# Pairing with an exposed strand: a minibinder for a DUF493 protein

An exposed β-strand offers a binder backbone hydrogen bonds, but its side chains must be accommodated too. At this site on a bacterial DUF493 domain-containing protein, aromatic, acidic and basic groups lie close together, with a helix alongside. Nothing here was measured: all structures and outcomes are computed predictions.

Target sequence: MIDTEFRSEERFARLSIAYDTAEEKECVSSHVDSIIAKYARKPEEIYTTKVANGKEVLVIEYHDCDRQTGDIFEEIMKSLNITCCS

Starting binder, 91 residues: SLWAYVRVFHEAIREAAEQDPEIKAALEEKGNRVPLVLKGDVLTIEINGEKVAEVPADEDLKSFIRIIIPSLKKKYGMNLKGLEEMLKRLQ

In silico complex, binder last:
């Protein structure tokens, strides 16, 4: 199951995307890369990590929070909800 | 939109800090971060990792601001004059 958390502060925005399977990882990575490529503004950090329950999480961070950052993250969450959720 | 909530929320916090040195000092201390969090269909406001308010993500902006004012005033004693003035403008 793909699960997302958006978190923002004045100069910081993060989207965390948790997934369970290799199929979900591929779907998430593909859609995230495709959407980010559409924008000149690139994330300052993008990486995978593991959280306490052992799930793998893709983390995308922008070190400022503006309209384009919000649009990018909203597009990502919408895309994953439509195409990768089952 | 998500950006509309993010912009209004953080602008209101910044405006309050500009008008009240106690709020400004509190926000400059580590651990007094006030993130806005979206998970599922729920917007959550956290202070120092603690949930202090929730609102449905489809809630209108005026209602969102009204929901968070009492929680922020109660929990941290913050002067939220800027946020209250923004609510008056939205009416």
């Amino acid at each position: 199951m793909i699960d997302t958390e958006f978190r923002s502060e004045e100069r910081f925005a993060r989207l965390s995307i948790a997934y369970d399977t290799a199929e979900e990882k591929e779907c998430v990575s593909s859609h995230v890369d495709s959407i980010i490529a559409k924008y000149a503004r690139k994330p300052e950090e993008i990486y995978t990590t593991k959280v306490a329950n052992g799930k793998e999480v893709l983390v995308i961070e922008y070190h400022d929070c503006d309209r384009q950052t919000g649009d990018i993250f909203e597009e990502i969450m919408k895309s994953l909800n439509i195409t990768c959720c089952s | 939109s998500l950006w509309a909530y993010v912009r209004v929320f953080h602008e209101a916090i910044r405006e309050a800090a500009e008008q009240d040195p106690e709020i400004k000092a509190a926000l400059e201390e580590k651990g007094n971060r006030v993130p806005l969090v979206l998970k599922g269909d729920v917007l959550t406001i956290e202070i120092n990792g603690e949930k202090v308010a929730e609102v449905p993500a489809d809630e209108d902006l005026k209602s969102f601001i009204r929901i968070i004012i009492p929680s922020l005033k109660k929990k941290y004693g913050m002067n939220l004059k800027g946020l209250e003035e923004m609510l008056k403008r939205l009416q």

In the starting model, the binder's first strand paired with the target through backbone hydrogen bonds from Leu36 to target Ser8 and from Leu38 to target Phe6. Its first helix lay across target Phe6, Ser8, Glu9, Glu10 and Cys65 to Arg67. Each round altered the best design so far, called the parent.

## Round 1

Val34 to Phe with Asp41 to Gly gave a predicted gain in affinity. Neither loop position had made steady contact, and Phe34 only grazed target Ser8. Elsewhere, Leu36 settled against target Phe6 and the Leu2 backbone hydrogen-bonded to target Glu74, while Glu46 lost its salt bridge to target Arg7. The benefit may have been indirect. Both substitutions were carried forward.

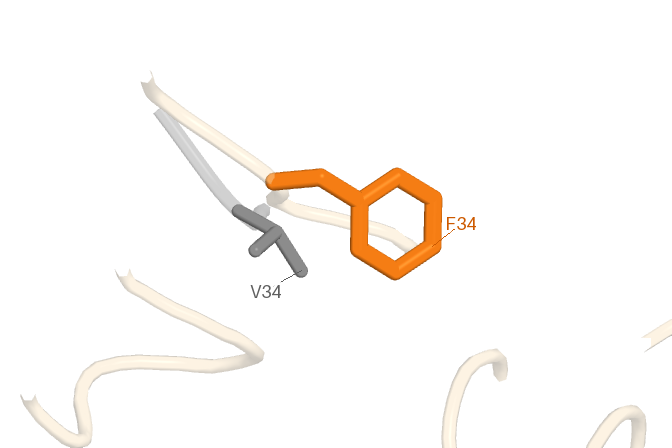
Val34 to Phe, with no target residue near enough to draw; close-ups show old side chains in gray, new ones in orange and target residues in blue. Dashes in these pictures mark polar contacts in a single prediction; the discussion ignores those that don't recur across predictions.

## Round 2

Leu27 to Arg, Leu36 to Met and Leu61 to Ile were a predicted step back from the parent. Arg27, in the second helix, formed a salt bridge with target Glu10, but Arg14 lost its own. Met36 stayed paired with target Ser8 while losing the packing on target Phe6. Position 61 made no steady contact either way.

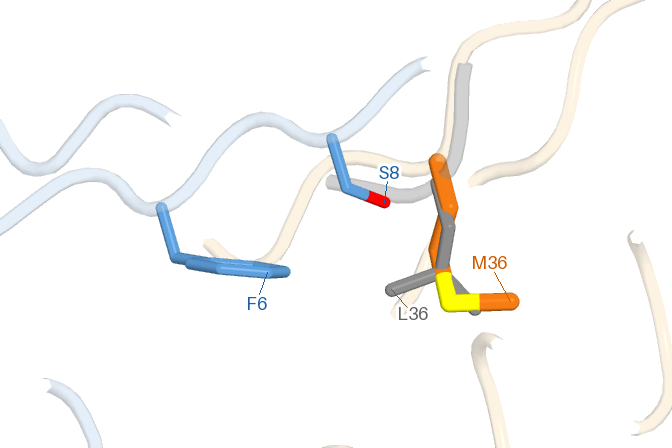
Leu36 to Met beside target Phe6 and Ser8.

## Round 3

Next to the parent, the variant with Val6 to Lys and Pro35 to Thr was predicted to bind worse. Val6, in the first helix, had packed on target Phe6, Ser8 and Cys65. Lysine kept only Ser8 among these, hydrogen-bonding to it and to the backbone of target Glu9 and Glu10. Thr35 touched target Arg7 as proline had. The new polar bonds probably did not repay the lost packing.

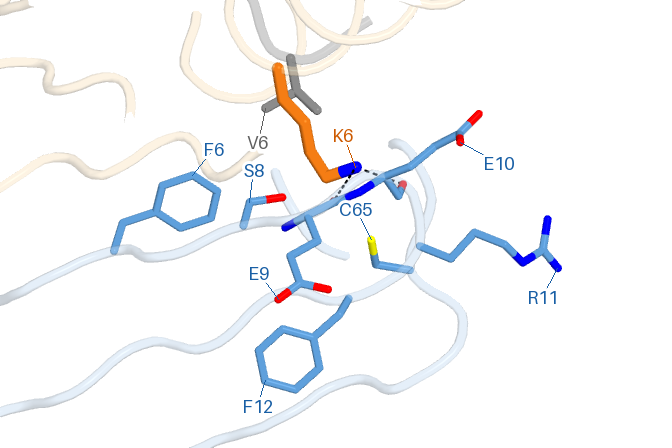
Val6 to Lys among target Phe6, Ser8, Glu9, Glu10 and Cys65.

## Round 4

Arg33 to Leu, Pro35 to Val and Leu38 to Tyr were together neutral for predicted binding, and the parent stayed. Leu33 gave up a salt bridge to target Glu9 but also removed a positive charge near target Arg7, changes that may have cancelled. Val35 still touched Arg7, and Tyr38 preserved leucine's packing on target Phe6 and Met77.

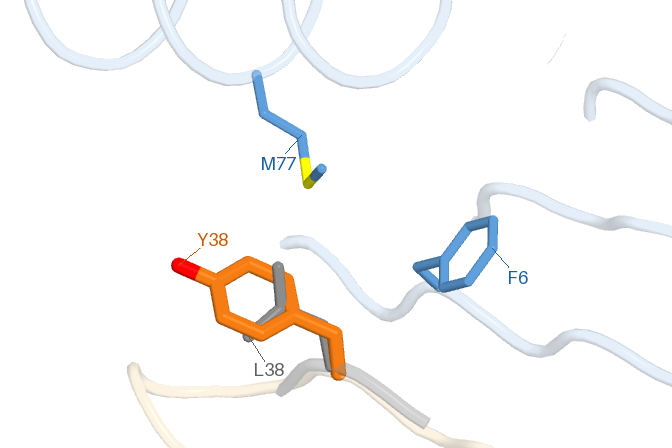
Leu38 to Tyr against target Phe6 and Met77.

## Round 5

Leu36 to Ala with Leu38 to Gln brought a large loss in predicted affinity. The strands remained paired, but Ala36 no longer reached target Phe6, and the polar Gln38 lost target Met77. Backbone pairing apparently needed hydrophobic side chains to support it.

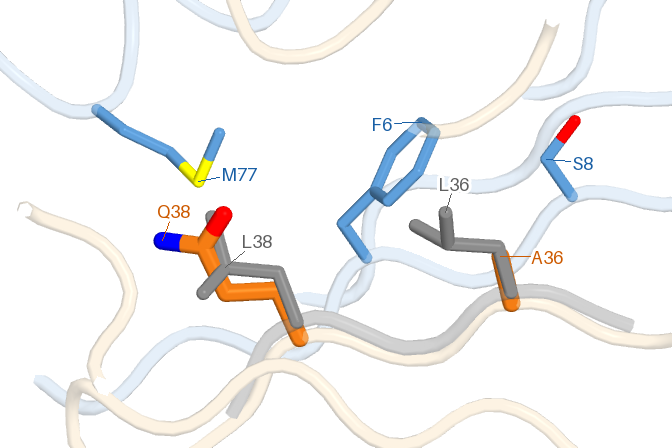
Leu38 to Gln and Leu36 to Ala near target Phe6, Ser8 and Met77.

## Round 6

Leu2 to Ala with Arg33 to Phe fell far behind the parent in the prediction. The binder could not be placed reliably, so there were no new contacts to read. Leu2 had packed on target Phe6, and Arg33 had paired with target Glu9. Since round 4 tolerated losing that arginine, I suspect the shortened residue 2, though Phe33 cannot be excluded.

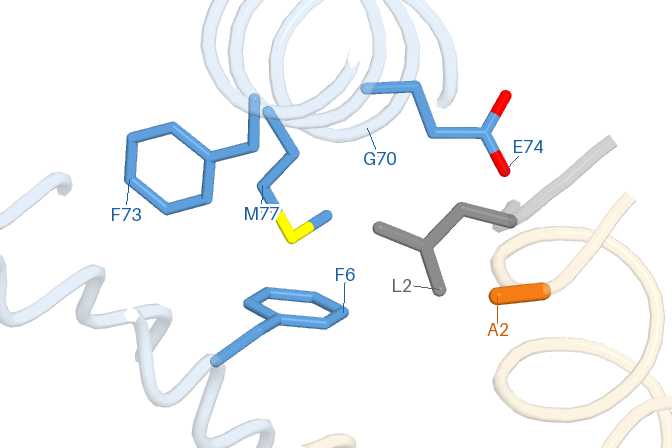
Leu2 to Ala near target Phe6, Phe73, Glu74 and Met77.

## Round 7

With Leu27 to Arg, Val37 to Ile and Lys74 to Glu, the binder was expected to bind better than the parent. Arg27 again reached target Glu10, and this time Arg14 did not lose its bridge, a plausible source of the gain. Ile37 kept valine's packing on target Glu5 but not on target Arg7. The binder's residue 74 stayed off the interface. All three were carried forward.

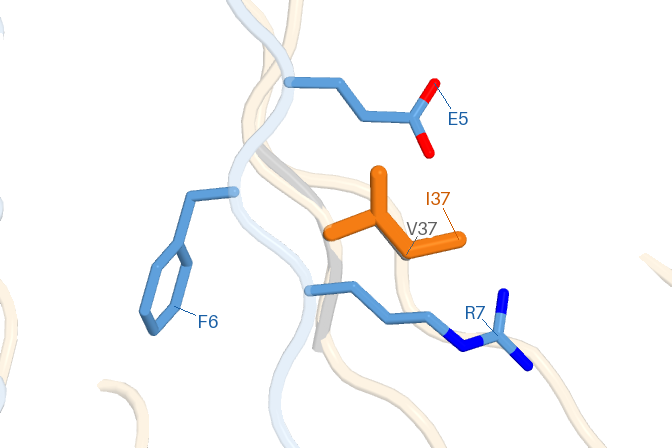
Val37 to Ile beside target Glu5, Phe6 and Arg7.

## Round 8

Leu36 to Met with Leu61 to Ile was unfavorable for predicted binding. As in round 2, methionine kept the strand pairing but lost target Phe6, and Pro35 also slipped off target Glu9. Ile61 made no steady contact, although a β-branched residue in the third helix could have disturbed the binder's own packing.

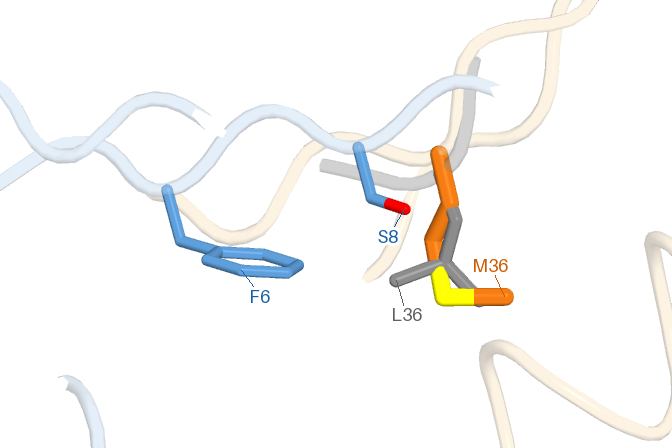
Leu36 to Met near target Phe6 and Ser8.

## Round 9

Phe34 to Gln, Pro35 to Phe and Ile37 to Val lowered the predicted affinity. Residue 34 lost its backbone hydrogen bond to target Glu9, Phe35 kept proline's contacts, and Val37 regained target Arg7. Leu36 also came away from target Phe6, so the altered loop may have shifted the adjoining strand.

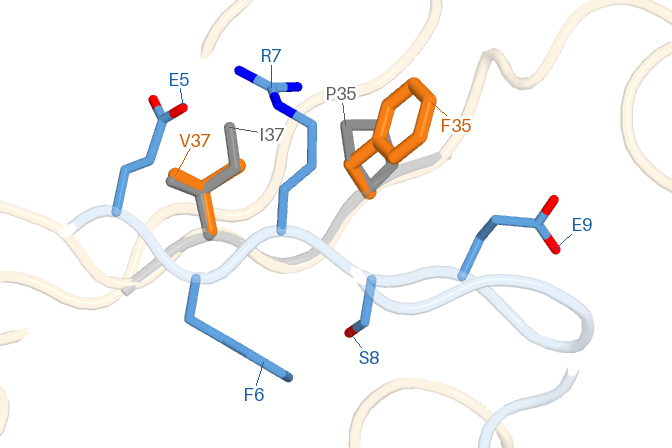
Pro35 to Phe and Ile37 to Val along target Glu5 to Glu9.

## Round 10

Leu2 to Phe, Pro35 to Leu and Leu38 to Arg were a computed regression from the parent. Phe2 extended its packing from target Phe6 to target Glu74 and Met77, but lost the backbone bond to Glu74. Leu35 lost target Arg7, Arg38 lost Met77, and Leu36 left Phe6. A charge at position 38 probably suited this hydrophobic patch poorly.

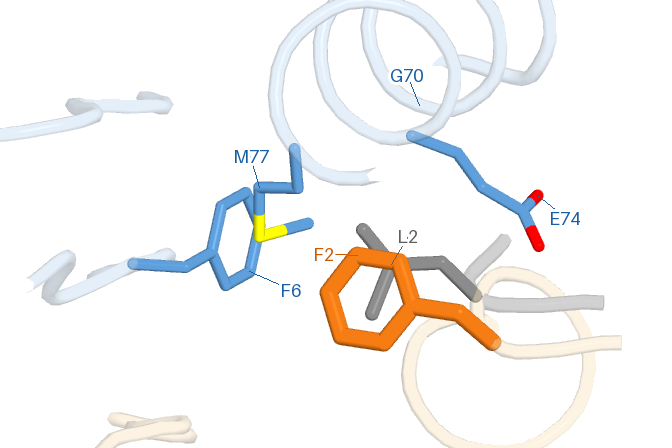
Leu2 to Phe among target Phe6, Gly70, Glu74 and Met77.

## Round 11

Next to the parent, Leu2 to Gln with Ile37 to Tyr was predicted to bind far worse. Gln2 lay against target Glu74 and no longer covered target Phe6. Tyr37 gained a hydrogen bond to target Arg7, while neighboring Lys39 lost its salt bridge to target Glu5. Both the uncovered ring and the broken ion pair could have contributed.

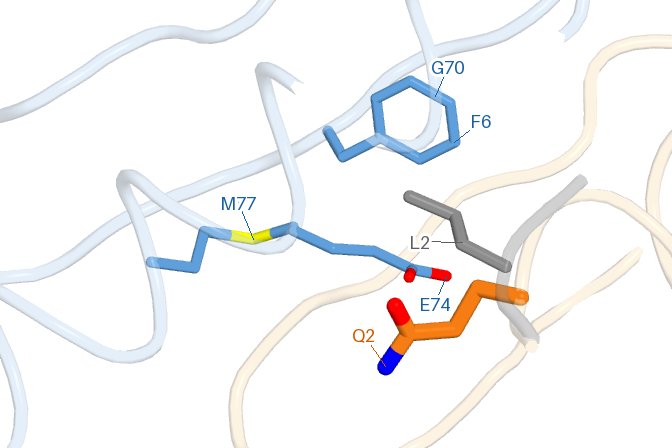
Leu2 to Gln near target Phe6, Glu74 and Met77.

## Round 12

Leu36 to Met with Pro70 to Ser was favorable for predicted binding. This time methionine retained the packing on target Phe6. Ile13 and Arg27 packed on target Glu10 and His10 reached target Cys65, although Trp3 left Cys65 and Val6 left target Ser8.

Ser70 made no steady contact, but removing proline from the third helix may have relaxed the fold. Met36 had fared worse alongside Ile61, so its value appeared to depend on its surroundings. Both substitutions were carried forward.

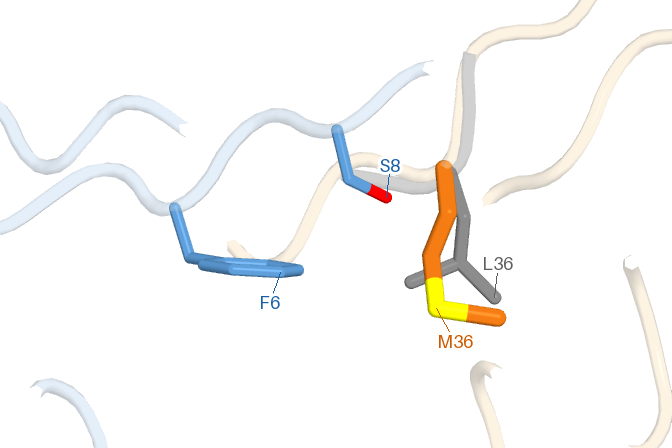
Leu36 to Met with target Phe6 and Ser8.

## Round 13

Leu2 to Thr, Val6 to Ala and Arg27 to Tyr caused a large predicted loss in affinity. Thr2 kept leucine's contacts and added a hydrogen bond to target Glu74, but Ala6 was too short to reach target Phe6. Tyr27 replaced the salt bridge to target Glu10 with a hydrogen bond. Reduced hydrophobic bulk and lost charge pairing were both plausible causes.

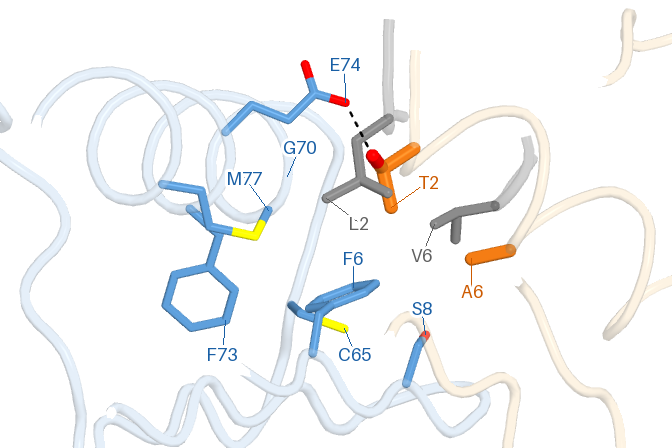
Leu2 to Thr and Val6 to Ala around target Phe6, Ser8, Cys65 and Glu74.

## Round 14

His10 to Asn with Gly40 to Tyr was a predicted setback. The smaller Asn10 kept target Glu10 but lost target Cys65, which Trp3 and Val6 picked up. At loop position 40, glycine had brushed target Thr4 and tyrosine merely brushed target Asp3. These contacts do not clearly explain the loss.

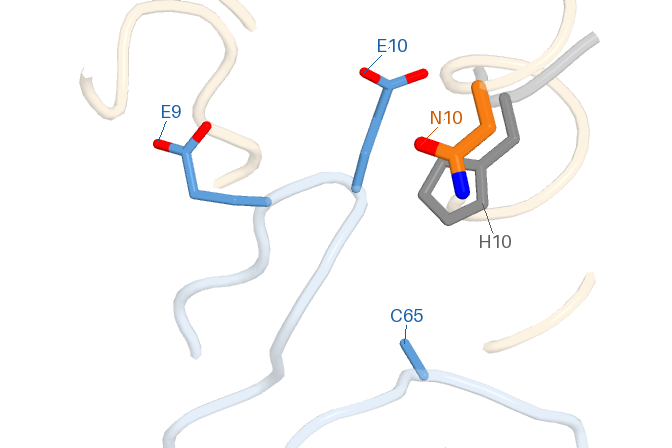
His10 to Asn near target Glu9, Glu10 and Cys65.

## Round 15

The variant with Ser1 to Asn and Lys39 to Ser was expected to bind less well than the parent. Asn1 gained a hydrogen bond to target Asp71. Ser39, on the pairing strand, still touched target Glu5 but could not form lysine's salt bridge, the likelier source of the loss.

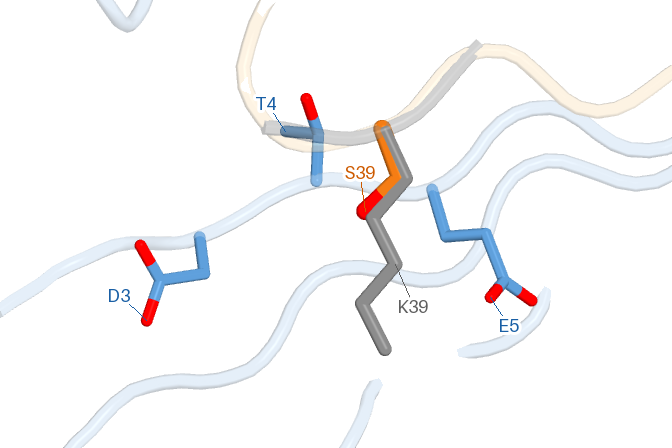
Lys39 to Ser beside target Asp3, Thr4 and Glu5.

## Round 16

Pro35 to Thr with Lys39 to Glu was strongly unfavorable for predicted binding. Thr35 added contact with target Arg7, but Phe34 lost its backbone bond to target Glu9. Glu39 put a negative charge beside target Glu5, presumably turning attraction into repulsion.

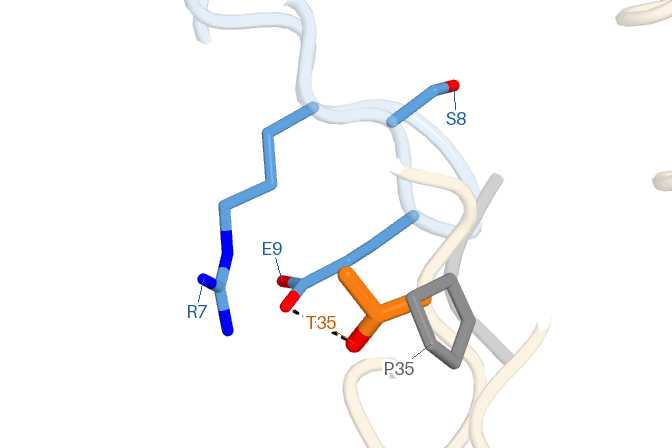
Pro35 to Thr beside target Arg7, Ser8 and Glu9.

## Round 17

Met36 to Ala with Lys39 to Glu also gave a large drop in predicted affinity. Ala36 held the strand pairing but lost target Phe6, and Glu39 again faced target Glu5. Each substitution had already appeared in a heavily penalized variant, so both probably contributed.

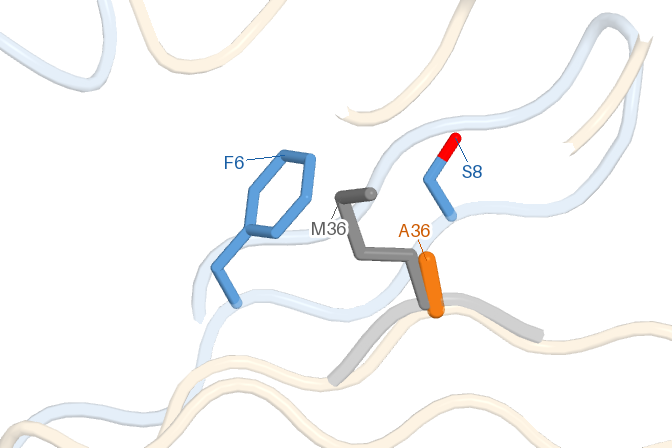
Met36 to Ala near target Phe6 and Ser8.

## The best design

The round 12 design finished best, with a confidently modelled interface and predicted binding far better than at the start. It carried Leu27 to Arg, Val34 to Phe, Leu36 to Met, Val37 to Ile, Asp41 to Gly, Pro70 to Ser and Lys74 to Glu.

Final sequence: SLWAYVRVFHEAIREAAEQDPEIKAAREEKGNRFPMILKGGVLTIEINGEKVAEVPADEDLKSFIRIIISSLKEKYGMNLKGLEEMLKRLQ

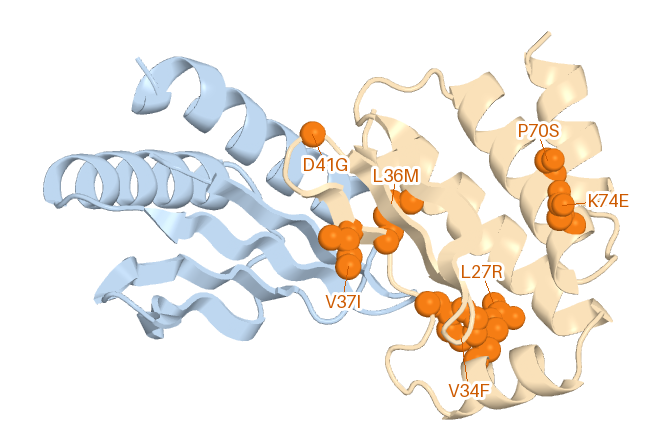
The final complex, with the target in pale blue, the binder in pale orange and side chains that differ from the start as orange spheres.

## What this target wants

The predictions favor a strand paired with target Phe6 and Ser8, and hydrophobic side chains surrounding the Phe6 ring. That meant leucine at binder position 2, valine at 6, leucine or, depending on context, methionine at 36, and leucine at 38, which also reached target Met77. Tyrosine appeared tolerable at 38.

Around this core they favor positive charges facing the target's acids: Lys39 at Glu5 and Arg27 at Glu10. The best design also used Trp3 against target Asp66 and Arg67, His10 against target Glu10 and Cys65, and the Phe34 and Pro35 loop against target Glu9.

They argue against alanine or polar side chains around target Phe6, and against removing or reversing the charge at binder position 39. New hydrogen bonds did not rescue variants that gave up hydrophobic packing or salt bridges. Since substitutions always came in groups, these preferences remain inferences.